# Designing a nanobody against a DUF4258 protein

The target is a DUF4258 domain-containing protein from the FCB group, possibly a single domain of it.

Target sequence: MQNRLKLRRHAHERRFKRDIRRDEIREVLENGEVIEERPEATPFPKYTMLGWTRYGSRPLHVVAADDEEKDVTYVLTVYEPDPDLWTDDFREKRD

Starting nanobody, numbered sequentially along the chain: QVQLVESGGGLVQAGDSLRLSCAASGRNFELLTMGWFRQAPGKERERVASIRSRSGTTDYADSVKGRFTISRDNAKRTLYLQMNTLKPEDTAVYYCAARFIGLDWYWGQGTQVTVSS

Predicted structure:
Amino acid sequence: MQNRLKLRRHAHERRFKRDIRRDEIREVLENGEVIEERPEATPFPKYTMLGWTRYGSRPLHVVAADDEEKDVTYVLTVYEPDPDLWTDDFREKRD
Amino acid sequence: QVQLVESGGGLVQAGDSLRLSCAASGRNFELLTMGWFRQAPGKERERVASIRSRSGTTDYADSVKGRFTISRDNAKRTLYLQMNTLKPEDTAVYYCAARFIGLDWYWGQGTQVTVSS
Repeated sequence: MQNRLKLRRHAHERRFKRDIRRDEIREVLENGEVIEERPEATPFPKYTMLGWTRYGSRPLHVVAADDEEKDVTYVLTVYEPDPDLWTDDFREKRD
Repeated sequence: QVQLVESGGGLVQAGDSLRLSCAASGRNFELLTMGWFRQAPGKERERVASIRSRSGTTDYADSVKGRFTISRDNAKRTLYLQMNTLKPEDTAVYYCAARFIGLDWYWGQGTQVTVSS
């Protein structure tokens, strides 16, 4: 798992400042729901997953891209979605 | 959580065929890379066949090429292994396995395949 899940620079900086652990990111990728896909994205298809950590009290969005050939998932960004910008279930942006 | 349940194992004679099935539960079945692994007594677990989530690309161990075929049915959320021309050295516990790209494997409980001469 560790060498196959690679955080890009922006995700590294974001997770450190927001106290988001690698195991929380893994939990979202394993158990979460895909809420947005960009299958046409290059060089790899991208997707956003919504998951809940800290016993369901913390919503997270993980934006990732899969390199199937190398069996690597790149985590492009990760954040706790802003309730002012997202619907109550955090699946869609408001307005 | 992905849960995997295998079926179709048994005792057969050399030259026979068997078809293994693996029912998967959990979210995002279509995103899973899946495979079959086997472990004979006293040996390490080995990959038998795998099928990738997006491309559907299959890969086989050299020892089973031309004899075994992996496939899956997304509508039924089921992975299959068709095993033809079975040999005594195919005797093992066969495990269904699944994972999301970049993450660790989920494992089924295993099903015994025994091939007698």

Every structure and binding outcome here is a computational prediction, not a measurement.

## 1. G102D

The starting nanobody is the first reference. Its Gly102, in CDR3, grazes the target's Met1, Arg4, Leu5, Asp71 and Thr73. With aspartate here, computed binding goes down, and the candidate has no reliable placement on the target. The site may lack room for a side chain, and an acid could also be repelled by Asp71.

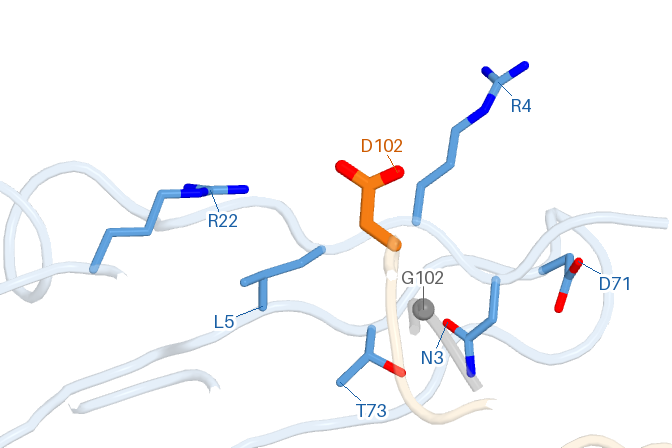
G102D near the target's Arg4, Leu5, Asp71 and Thr73, with the old side chain gray, the new one orange and target residues blue. These views use one predicted model apiece and draw its polar contacts as dashes; a bond that most other predictions lack is treated as absent in the text.

## 2. D104A

The binder's Asp104, also in CDR3, rests against the target's Met1. Predicted affinity is lower with alanine, and the binding geometry becomes uncertain. The acid may suit this spot because the target's positive Arg4 is nearby.

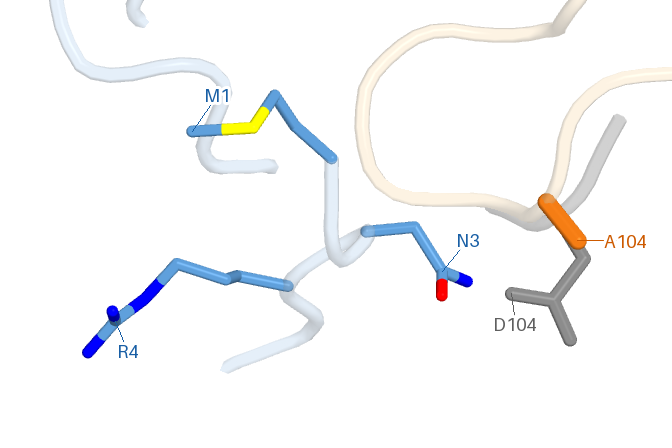
D104A with the target's Met1, Asn3 and Arg4.

## 3. L31Y

In CDR1, Leu31 only brushes the target's Val34. Tyrosine improves predicted binding, and this candidate becomes the reference. The ring lies against the target's strand residues Val34 and Glu37 and hydrogen-bonds to Glu37. It probably helps by covering surface that leucine hardly reaches while offering a polar tip.

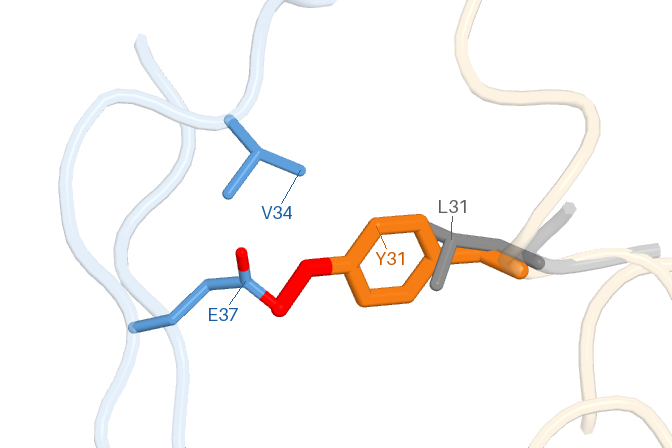
L31Y with the target's Val34 and Glu37.

## 4. I101P

CDR3's Ile101 contacts the target's Asp66, Glu68, Asp71 and Val72, and its backbone hydrogen-bonds to Thr73. Computed binding goes up with proline, so the reference now carries L31Y/I101P.

Pro101 sits against Thr73, and the interface rearranges. The binder's Arg52 gains a salt bridge to Asp71, while its Arg27 and Asn28 bond to the target backbone at Asn31 and Glu30. The binder-to-target links Gln1–Asn31, Arg27–Glu33 and Tyr31–Glu37 disappear. Proline may stiffen the loop in a useful shape, and it removes a greasy branch from acidic surroundings.

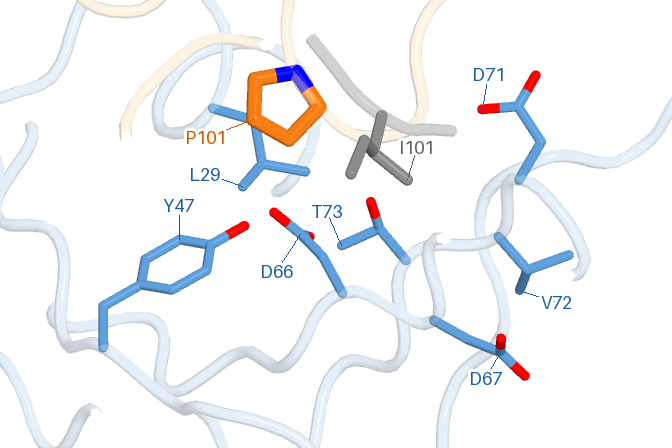
I101P with the target's Tyr47, Asp66, Asp71, Val72 and Thr73.

## 5. Y106R

Tyr106 of CDR3 hydrogen-bonds to Glu30 on a target helix. Arginine reduces predicted binding. Despite its complementary charge, it finds no lasting partner, and CDR1 shifts toward the target's Glu33 and Val34. Losing the link to Glu30 is a plausible cause.

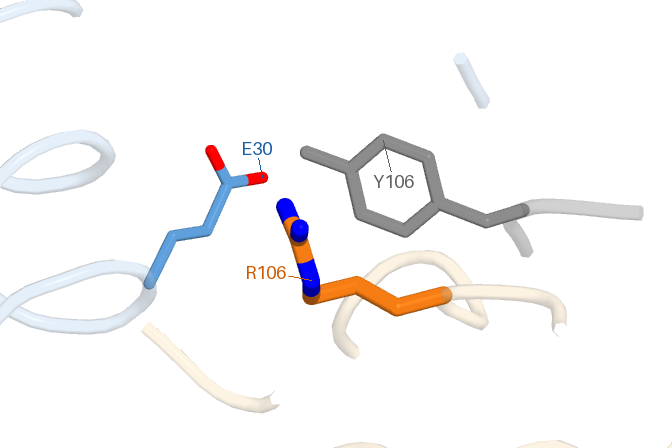
Y106R with the target's Glu30.

## 6. R99H

The binder's Arg99, in CDR3, forms a salt bridge with the target's Asp71 while lying against the like-charged Arg4. For the histidine candidate, predicted affinity is lower. His99 touches the target's Asn3 instead, and the binder's Asn28 loses its backbone bond to Glu30. The salt bridge seems to be worth more than relief from repulsion.

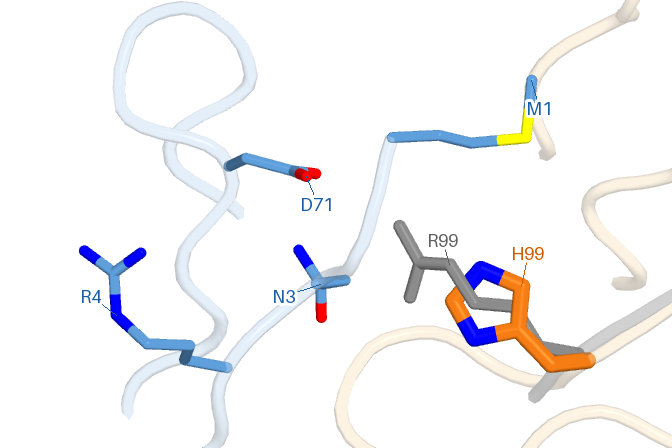
R99H with the target's Asn3, Arg4 and Asp71.

## 7. G102W

In the current reference, the backbone of Gly102 hydrogen-bonds to the target's Thr73. Tryptophan sends computed binding sharply down, leaving no dependable model of the complex. A large ring probably cannot fit where the loop runs so close to the target strand.

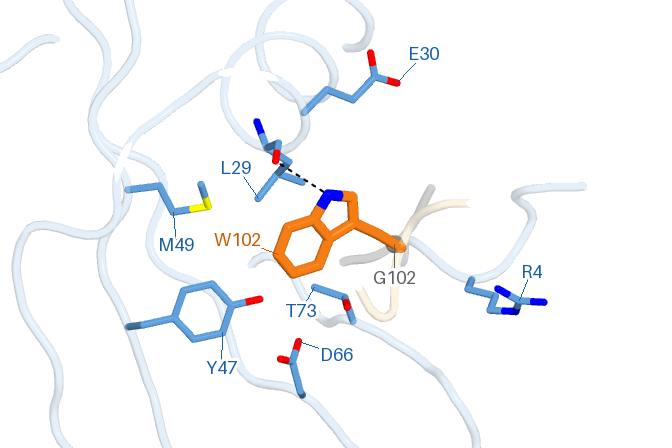
G102W with the target's Arg4, Leu29, Tyr47, Met49 and Thr73.

## 8. Y106H

This swap replaces the binder's Tyr106, the hydrogen-bond partner of the target's Glu30, with a smaller ring. Predicted binding is reduced. Histidine holds no stable contact, perhaps because it is too short. The binder's Tyr31 regains its bond to the target's Glu37, but Arg52 loses its salt bridge to Asp71. As with arginine, position 106 lets go of Glu30.

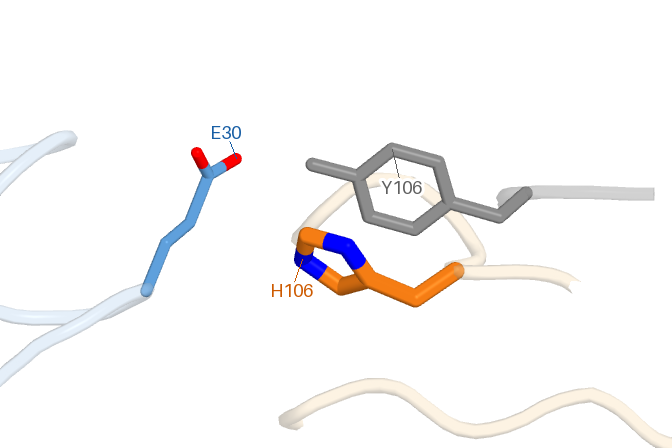
Y106H with the target's Glu30.

## 9. L103Y

Leu103 of CDR3 nestles against the target's helical Arg26 and Glu30. With tyrosine, predicted affinity is much lower and the nanobody's position is unresolved. A long, rigid ring may fit poorly against this helix.

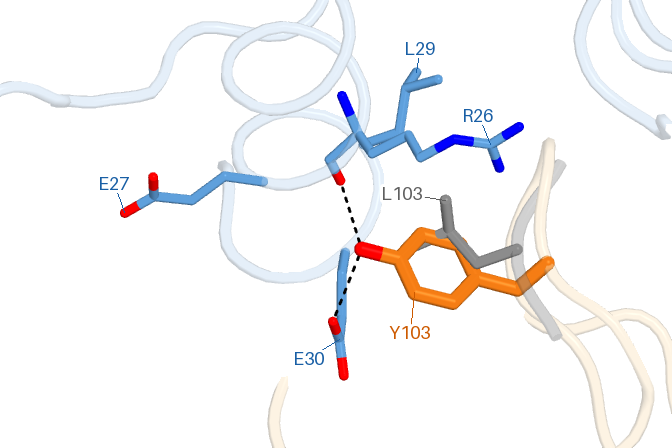
L103Y with the target's Arg26, Glu27, Leu29 and Glu30.

## 10. F100W

CDR3's Phe100 leans on the target's Glu30. Computed binding goes down when it becomes tryptophan. The new ring contacts the target's Tyr47 and Met49 and hydrogen-bonds to Tyr47, and the binder's Gln1 and Tyr31 recover their earlier bonds. However, the binder-to-target links Asn28–Glu30 and Arg52–Asp71 are lost. The extra bulk may nudge the interface into a less favorable arrangement.

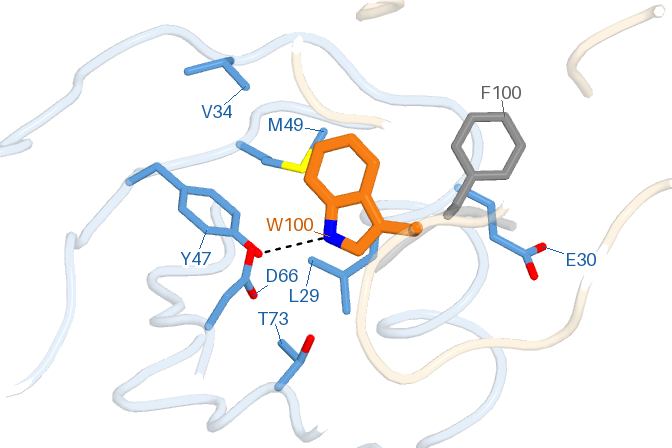
F100W with the target's Glu30, Tyr47 and Met49.

## 11. L103F

Here phenylalanine replaces the binder's Leu103 beside the target's Arg26 and Glu30. Predicted binding is greatly reduced, with no trustworthy placement. Phenylalanine lacks tyrosine's hydroxyl, so the shared aromatic ring is the likelier problem in both candidates.

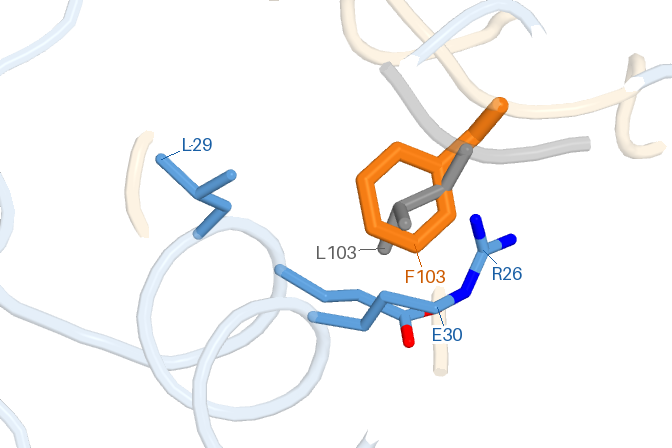
L103F with the target's Arg26, Leu29 and Glu30.

## 12. R54H

In the reference, Arg54 of CDR2 forms a salt bridge with the target's Glu37 and lies along Tyr47. Histidine makes predicted affinity far lower, and the complex cannot be modelled with confidence. Shorter and mostly neutral, it is probably unable to sustain the salt bridge.

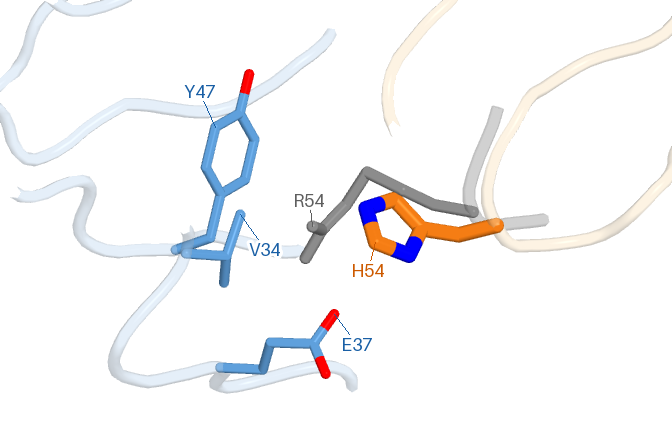
R54H overlaid on the reference pose, with the target's Val34, Glu37 and Tyr47.

## 13. T57S

Thr57, in CDR2, makes only light contact with the target's Glu68. Predicted binding is essentially unchanged with serine, and the reference keeps threonine. Serine makes the same glancing contact, suggesting that the methyl group matters little.

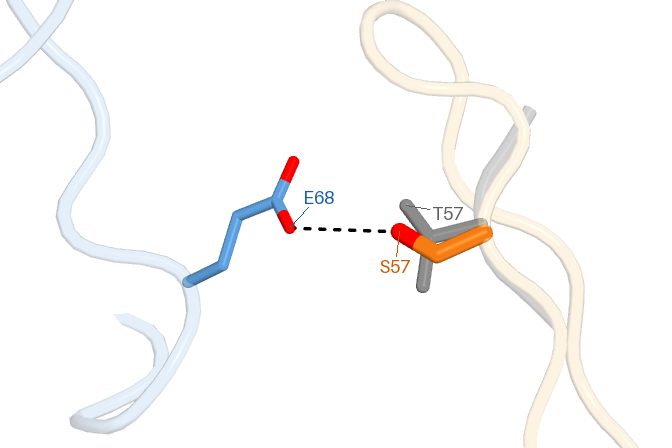
T57S with the target's Glu68.

## 14. R54K

This swap keeps the positive charge of the binder's Arg54, which meets the target's Glu37 and Tyr47. Computed binding goes down steeply, and no convincing bound arrangement emerges. Taken with histidine, this suggests a need for arginine's reach and flat guanidinium group, which can donate hydrogen bonds in several directions and lie against a ring.

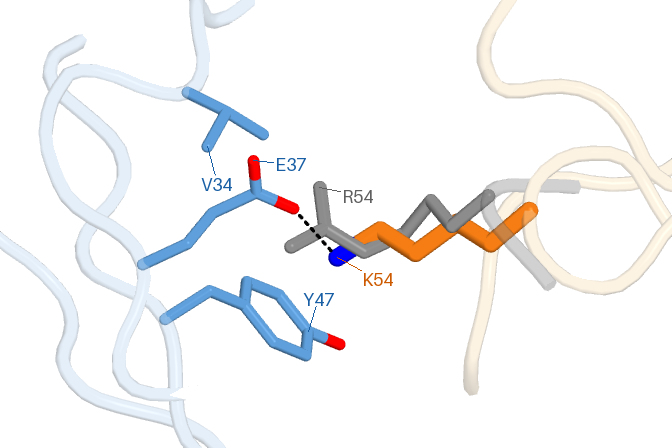
R54K with the target's Val34, Glu37 and Tyr47.

## 15. R27Y

CDR1's Arg27 hydrogen-bonds to the backbone of the target's Asn31. Predicted affinity is much lower with tyrosine, and the docking is uncertain. That bond alone hardly explains so large a change. Positive charge near the target's Glu33, its salt-bridge partner in the starting design, may also matter.

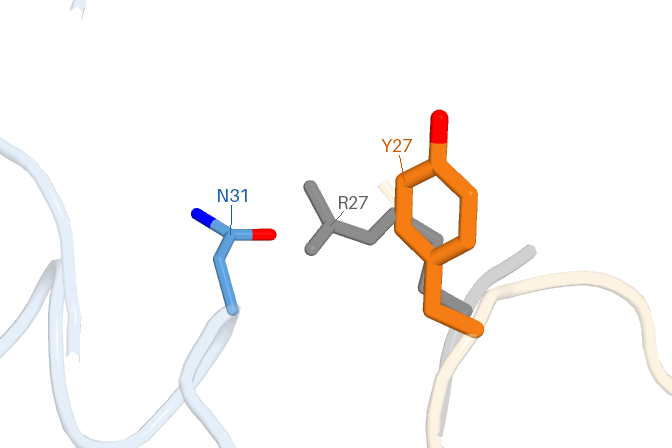
R27Y overlaid on the reference pose, with the target's Asn31.

## 16. F100P

The binder's Phe100, resting on the target's Glu30, now becomes proline. Predicted binding is greatly improved, and the reference becomes L31Y/F100P/I101P.

Pro100 keeps the Glu30 contact. The binder's Asn28 trades its backbone partner Glu30 for Val34 and settles against Glu33, while Gln1 bonds to the target's Asn31 again. Adjacent prolines probably hold CDR3 in a suitable shape. Since tryptophan had the opposite effect, a smaller residue may also let the binder seat better.

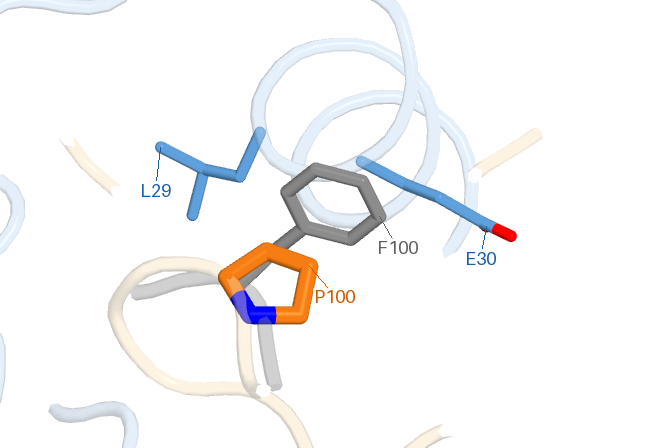
F100P with the target's Leu29 and Glu30.

## 17. G102E

Gly102, whose backbone still bonds to the target's Thr73, is swapped for glutamate. Computed binding goes far down, without a credible bound position. Aspartate, tryptophan and glutamate all lower predicted affinity, which points to a need for glycine's small size or backbone freedom rather than a charge effect alone.

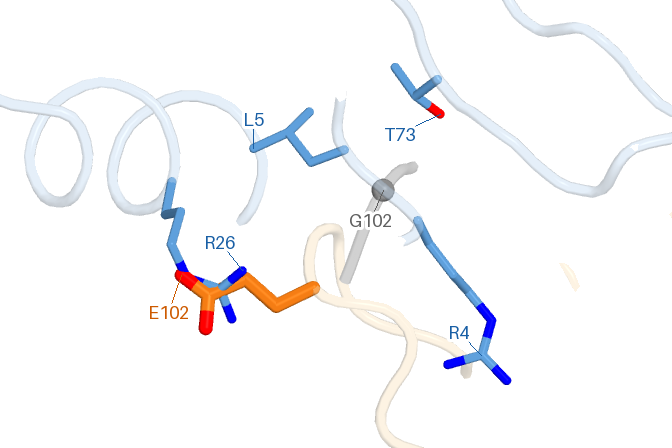
G102E overlaid on the reference pose, with the target's Arg4, Leu5, Arg26 and Thr73.

## 18. Y106K

The binder's Tyr106 now both lies against and hydrogen-bonds to the target's Glu30. With lysine, predicted affinity stays about level, so the reference stands. Lys106 forms a salt bridge with Glu30, and the binder's Asp104 gains contact with the target's Met1. Keeping hold of Glu30 may be what separates lysine from arginine and histidine, although those were tested before F100P.

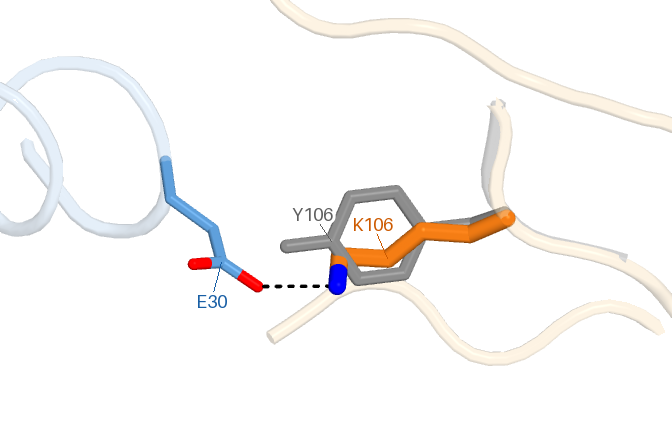
Y106K with the target's Glu30.

## What this target wants from a binder

The best design is L31Y/F100P/I101P, with a confidently modelled interface and far higher predicted affinity than the start.

Final sequence: QVQLVESGGGLVQAGDSLRLSCAASGRNFEYLTMGWFRQAPGKERERVASIRSRSGTTDYADSVKGRFTISRDNAKRTLYLQMNTLKPEDTAVYYCAARPPGLDWYWGQGTQVTVSS

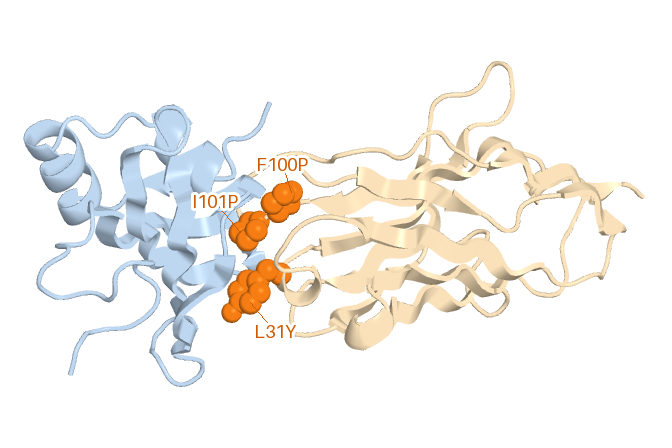
The final complex, with the target pale blue, the binder pale orange and the side chains changed from the start as orange spheres.

The predictions favor a compact, stiff CDR3. The binder's Pro100 meets the target's Glu30, and Pro101 meets Tyr47, Met49 and Thr73. Gly102 brings its backbone up to Thr73, while the aliphatic Leu103 fits against Arg26, Leu29 and Glu30.

Around this core, they favor arginines and hydrogen-bond donors facing the target's acids. In the final model, the binder's Arg27 pairs with Glu33, Arg52 with Glu68 and Asp71, Arg54 with Asp66 rather than Glu37, and Arg99 with Asp71. The binder's Asp104 supplies the opposite charge for the target's Arg4. In CDR1, Asn28 bonds to the target backbone at Gly32 and Val34, and Tyr31 covers Val34, Glu37 and Tyr47. Binder position 106 needs to engage Glu30, through tyrosine or lysine, while position 57 accepts threonine or serine.

The predictions argue against acidic or bulky side chains at binder position 102, aromatic rings at 103 and tryptophan at 100. They also disfavor removing the acid at 104 or replacing the arginines at 27, 54 and 99, even with lysine in the case of 54.